Mutating a Minibinder Against a DUF1508 Domain-Containing Protein

The target is a DUF1508 domain-containing protein from Dermacoccaceae.

Target sequence: MSTTTPDTAAHTRDEVCAFLKVRFSGERRFVFVTPSYGTTRLKFHAAMIPTRARAIAAAEAQLEHASEYGIEAVAVMQGGRRVFHRLAATAKEAAR

Starting binder sequence: SPRRRFFSEREGRYLVARSEDGREIARMDIRKGKVRIIDKEFLPEESRIVARLKWMLYLVKSQ

This is the structural model for those sequences.
């Protein structure tokens, strides 16, 4: 049986890159952040962030001004898993 | 109850909000920071649209 090299590199890239998601006030679902700083429900339009650490830093940066922009939560996806999730401070205080 | 959904994207010197069907509903001039509501059916969502476009402006200017 010959081992053909399929597009494994593409799958590995998708599992290594991280994606930033935000949930806005009044909305039920998270949206991805695009490379042009827009929003999308579609992962393949989402910005590919090279490392988990950079994506988490980006997510944490959104929380600094969350009440100003109506952000209730942030998350980071990597390899099909949610590897980071935080509620905005006001949502966290309400949950206590 | 379903809220009127919109998405946003940078288009040249503007940050543009669009409804799900692609119609432009609002825009913000990046340099001036002024928001104009284009689709008056979205006026009840104005505060949410303004917050979203200001958020995008913050990200654009942070680069």
């Amino acid at each position: 049986m010959s081992t053909t090299t399929p597009d494994t590199a593409a799958h590995t890239r998708d599992e290594v890159c991280a994606f930033l998601k935000v949930r806005f006030s009044g909305e039920r679902r998270f949206v991805f952040v695009t490379p042009s700083y827009g929003t999308t429900r579609l992962k393949f339009h989402a910005a590919m962030i090279p490392t988990r650490a950079r994506a988490i830093a980006a997510a944490e940066a959104q929380l600094e001004h969350a009440s100003e922009y109506g952000i209730e939560a942030v998350a980071v996806m990597q390899g099909g898993r949610r590897v980071f999730h935080r509620l905005a401070a006001t949502a966290k205080e309400a949950a206590r | 109850s379903p809220r009127r959904r919109f998405f946003s994207e940078r288009e040249g010197r503007y940050l543009v909000a669009r409804s799900e069907d692609g119609r432009e509903i609002a825009r913000m001039d990046i340099r001036k920071g002024k928001v104009r509501i284009i689709d008056k059916e979205f006026l009840p969502e104005e505060s949410r649209i303004v917050a979203r476009l200001k958020w995008m402006l913050y990200l654009v200017k942070s680069q």

Nothing here is measured by experiment: all structures and binding effects are computational predictions.

1. For R52I, the model expects binding to fall sharply. In the starting design, helix residue R52 rests against target F24 and forms a salt bridge with target E27. Isoleucine offers a hydrophobic surface but no polar tip, and the mutant cannot be placed on the target with confidence. Nonpolar contact alone seems insufficient here. The starting design remains the incumbent.

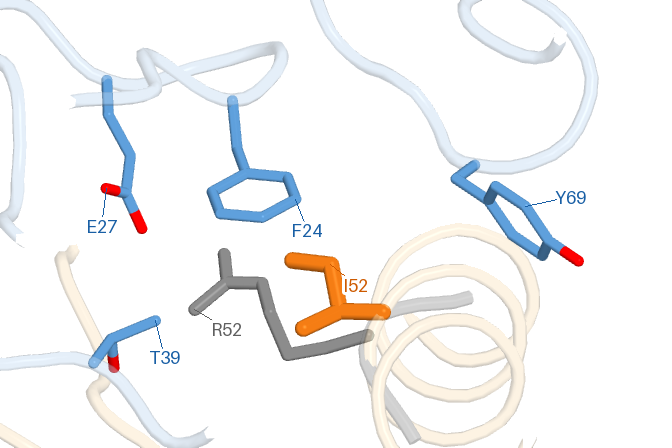
Binder mutation R52I near target F24, E27, T39 and Y69, with the old side chain in gray, the new one in orange and target residues in blue. Each close-up shows one of several predicted models, with close polar atoms joined by dashes; some don't hold up in repeat predictions, and the text doesn't count them.

2. Carrying Y58H, the binder is predicted to bind more strongly than the incumbent. Y58, on the helix, lies against target H65 and Y69. The smaller histidine ring keeps only Y69, and binder W55 loses its contact with target I71. These losses do not explain the gain, though they suggest that touching H65 is dispensable. Y58H is carried forward.

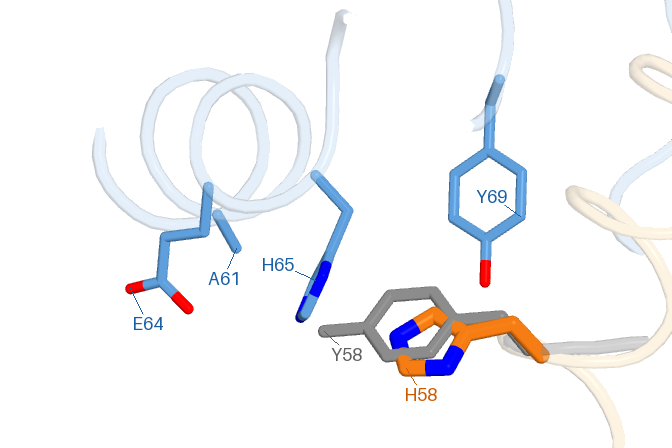
Y58H among target A61, E64, H65 and Y69.

3. With R52Q, predicted binding improves. Glutamine keeps the contact with target F24 and trades the E27 salt bridge for a hydrogen bond to target T39. Binder F7 also gains contacts with target V31 and T39, although binder R5 approaches the like-charged target R29. Set beside R52I, this suggests that the position needs a polar tip but not a positive charge. R52Q joins Y58H in the incumbent.

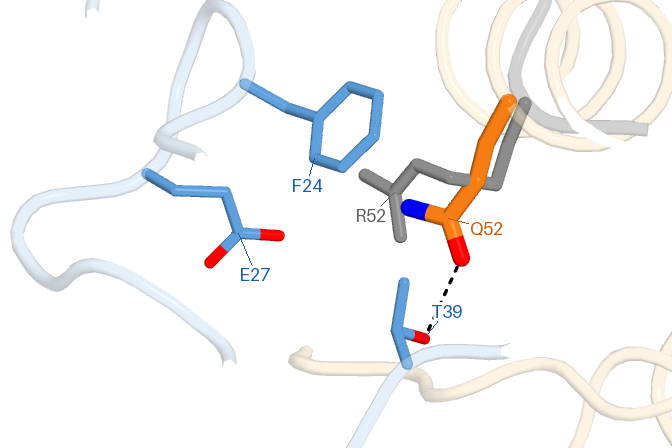
R52Q with target F24, E27 and T39.

4. In the calculations, L59V is predicted to weaken binding greatly. L59, late in the helix, leans on the ring of target Y37, and with valine there the complex has no reliable arrangement. Valine is shorter and branches at its beta carbon, so it may both reach the ring poorly and destabilize the helix. The incumbent keeps leucine.

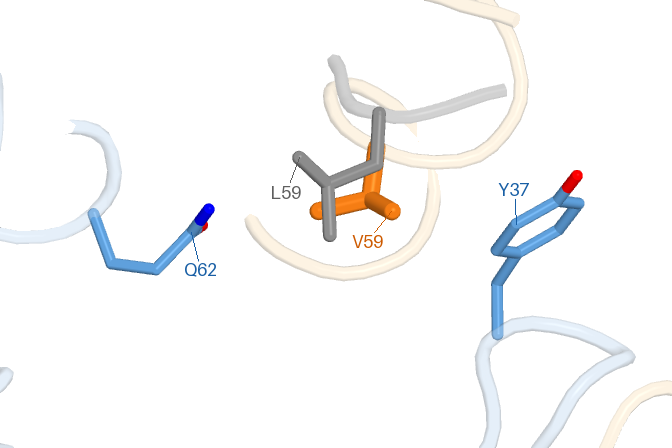
L59V beside target Y37 and Q62.

5. Upon L59E, the modelled complex forms much less readily. Glutamate still touches target Y37, and binder R5 even moves away from the positive charge of target R41. The likely cost lies in replacing a hydrophobic partner for the ring with a carboxylate, which is expensive to withdraw from water. The mutant is dropped.

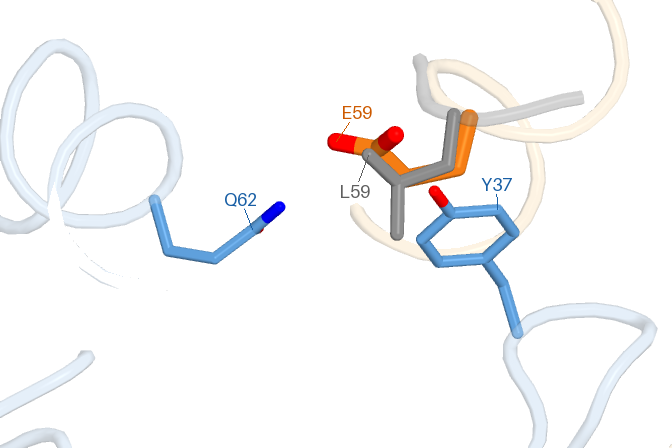
L59E beside target Y37 and Q62.

6. For L59F, the model expects a steep fall in binding. Phenylalanine retains target Y37 and reaches target Q62, while binder Q52 adds packing against target T39. More contact evidently need not mean a better fit. Since smaller, charged and bulkier replacements all fare badly, the site probably selects for leucine's shape as well as its hydrophobicity. L59 stays.

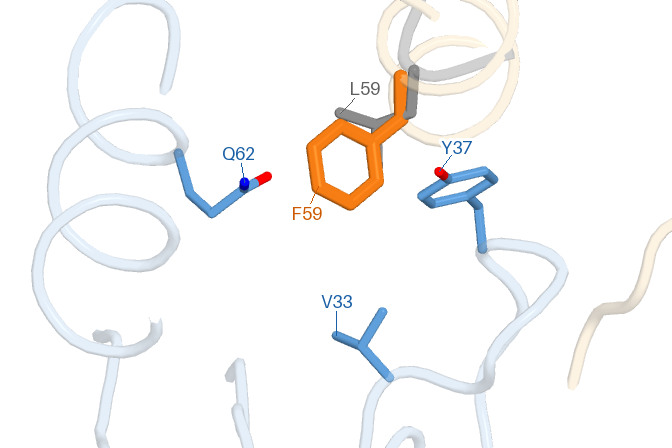
L59F among target V33, Y37 and Q62.

7. Carrying Q52E, the binder is predicted to be weaker than the incumbent. Glutamate preserves the F24 contact and the T39 hydrogen bond, and also packs against T39. Elsewhere, binder R4 gains a salt bridge with target E27 and touches V31, and binder R5 leaves target R29 and R41. These favorable-looking shifts do not account for the outcome. One plausible cause is the new negative charge close to target F24 and the acidic E27. Glutamine is retained.

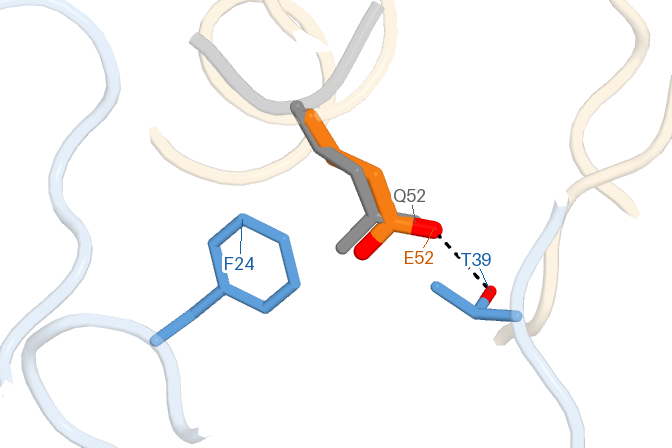
Q52E with target F24 and T39.

8. With K54L, predicted binding suffers badly. K54, on the helix, lays its side chain against target Y69, whereas the leucine mutant finds no dependable binding mode. Lysine can pair a long aliphatic stem with an aromatic ring while leaving its charge in water, a combination that leucine lacks and this site may require. The incumbent is unchanged.

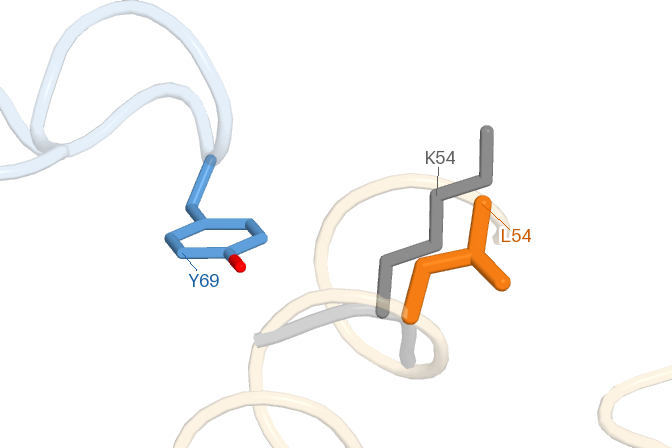
K54L, laid onto the earlier design's pose, next to target Y69.

9. The calculations predict that K54R leaves binding about the same. Arginine maintains the contact with target Y69 and adds a salt bridge to target E68. The bridge brings no clear benefit, perhaps because water competes for both charges. Together with K54L, this points to a preference for a long, basic side chain. The incumbent keeps lysine.

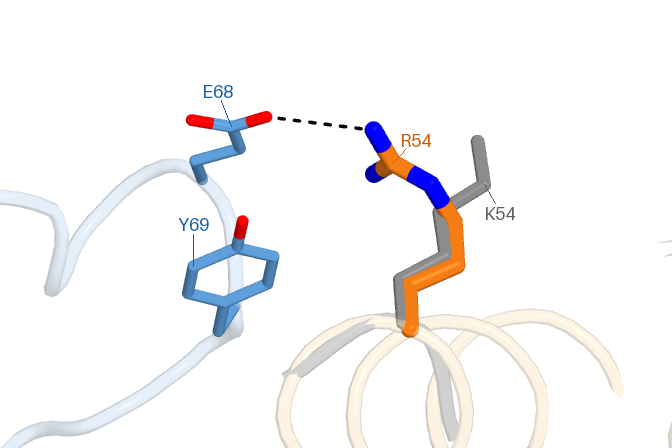
K54R with target E68 and Y69.

10. Upon E20R, the complex is predicted to form less readily. E20, in a binder loop, makes a salt bridge with target R41, but arginine holds no lasting contact with the target. Reversing the charge removes an attraction and may add repulsion, which would explain the decline. E20 is kept.

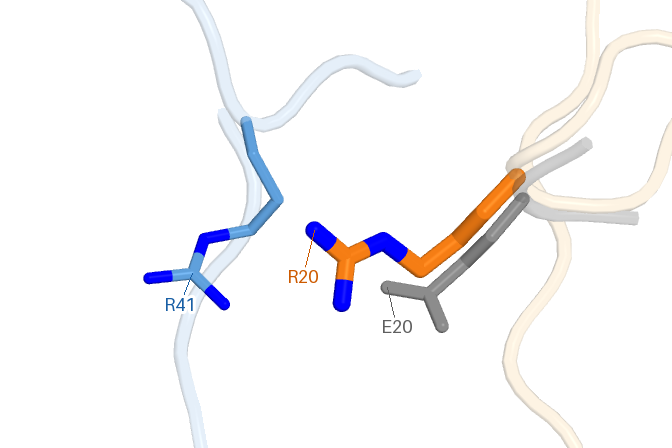
E20R near target R41.

11. For W55H, the model expects binding to drop drastically. From the helix, W55 nestles among target F24, V33, T39, Y69 and I71 and hydrogen-bonds to Q62. The histidine mutant yields no trustworthy complex. Its smaller, more polar ring presumably cannot fill this largely hydrophobic site, which marks tryptophan as a likely anchor. W55 remains.

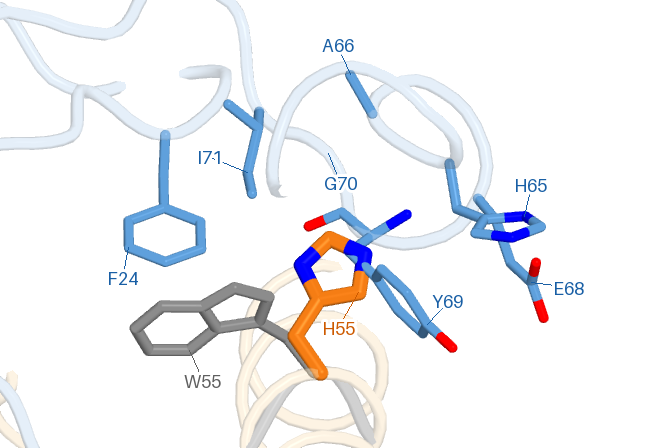
W55H, laid onto the earlier design's pose, among target F24, H65, A66, E68, Y69, G70 and I71.

12. Carrying R3E, the binder is predicted to bind about as well as the incumbent. R3, in the N-terminal loop, touches target G26. Glutamate gives up that contact and sits near the like-charged target E27. A flexible chain end may absorb a charge reversal more easily than position 20 does. The mutation is not adopted.

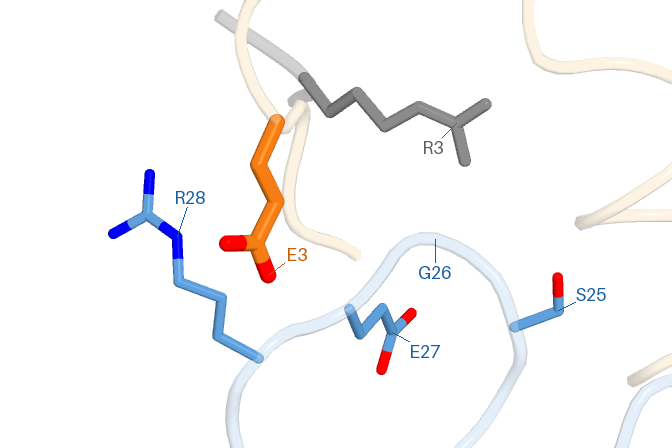
R3E beside target S25, G26, E27 and R28.

13. With S8L, predicted binding improves. Position 8 lies in the binder's first strand and hydrogen-bonds through its backbone to target T39, a pairing that leucine preserves. Around it, binder Q52 switches its hydrogen bond from target T39 to E27, binder V60 settles against target Y37, and binder E9 loses its bond to target T34. Leucine makes no new target contact itself, so its benefit may be indirect, perhaps through steadying the strand. S8L enters the incumbent.

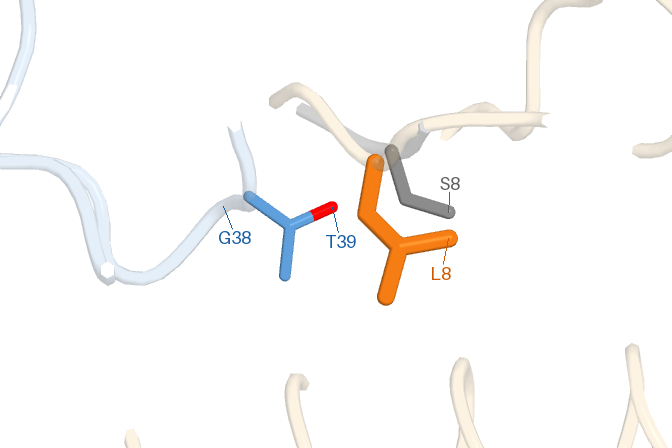
S8L alongside target G38 and T39.

14. In the calculations, V35I leaves predicted binding essentially unchanged. Position 35 is in the binder's fourth strand, and neither residue makes persistent contact with the target. Both are hydrophobic and beta-branched, so a neutral result is reasonable for a swap away from the interface. Valine stays.

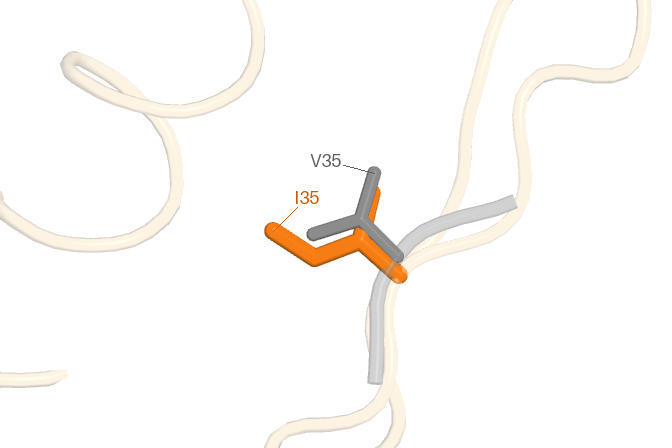
V35I, with no target residue close enough to be drawn.

15. Upon A51P, the modelled complex forms less readily. Proline touches target Y69, as alanine does. Binder R5 and L8 gain contacts with target R41 and T39, respectively, while binder F7 loses target V31. Proline lacks a backbone amide hydrogen and may distort the helix that presents Q52, K54 and W55. The incumbent keeps alanine.

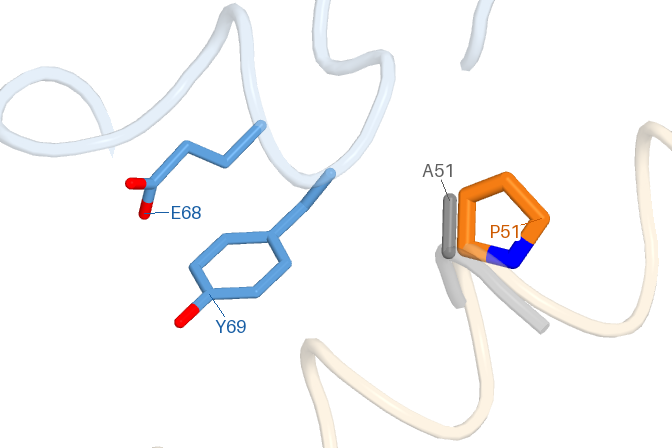
A51P near target E68 and Y69.

16. For L8I, the model expects binding to fall a long way. Isoleucine keeps the backbone bonds to target T39 and adds contact with target G38, while binder W55 loses target T39 and gains V22. Beta branching usually suits a strand, and the contacts do not clearly explain so large a loss. Because serine and leucine both do better, a branch close to the backbone may crowd the paired strands and shift W55. Leucine is retained.

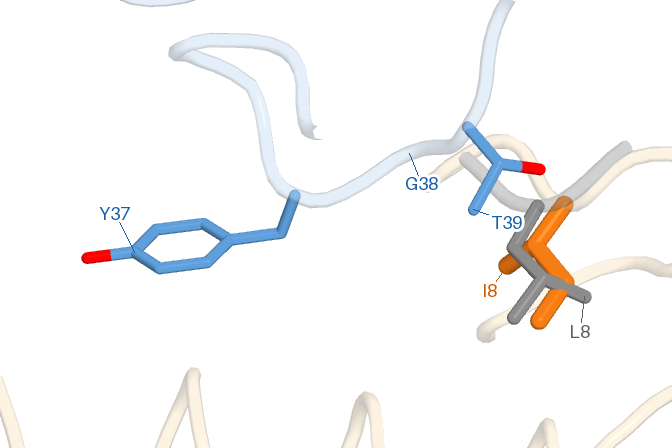
L8I alongside target Y37, G38 and T39.

The best design carries S8L, R52Q and Y58H. It is predicted to bind far better than the starting design, and its interface is modelled with confidence.

Final binder sequence: SPRRRFFLEREGRYLVARSEDGREIARMDIRKGKVRIIDKEFLPEESRIVAQLKWMLHLVKSQ

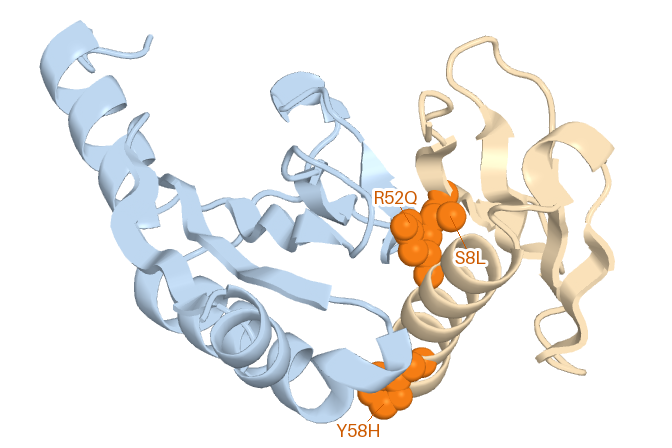
The whole final complex, with the target in pale blue, the binder in pale orange and the side chains that differ from the start as orange spheres.

Against this target, the predictions favor a binder that combines a helix with a paired strand. On the helix, they favor tryptophan at 55 for the hydrophobic site around target F24, V33, Y69 and I71, and leucine at 59 for target Y37, which binder M56 and V60 also touch. Target Y69 is best met by alanine at 51, lysine or arginine at 54, and histidine at 58. Position 52 does best with neutral, polar glutamine, which can both rest on target F24 and form a hydrogen bond. On the strand, leucine is preferred at 8, where the backbone pairs with target T39, while the untested binder F7 covers target V31, T39, T40 and R41. Glutamate at 20 is favored opposite target R41.

The predictions disfavor shrinking W55 to histidine, changing the size or charge of L59, isoleucine or glutamate at 52, leucine at 54, proline at 51, isoleucine at 8 and arginine at 20. Positions 3 and 35 tolerate the changes tried, and extra contacts or salt bridges do not by themselves improve predicted binding.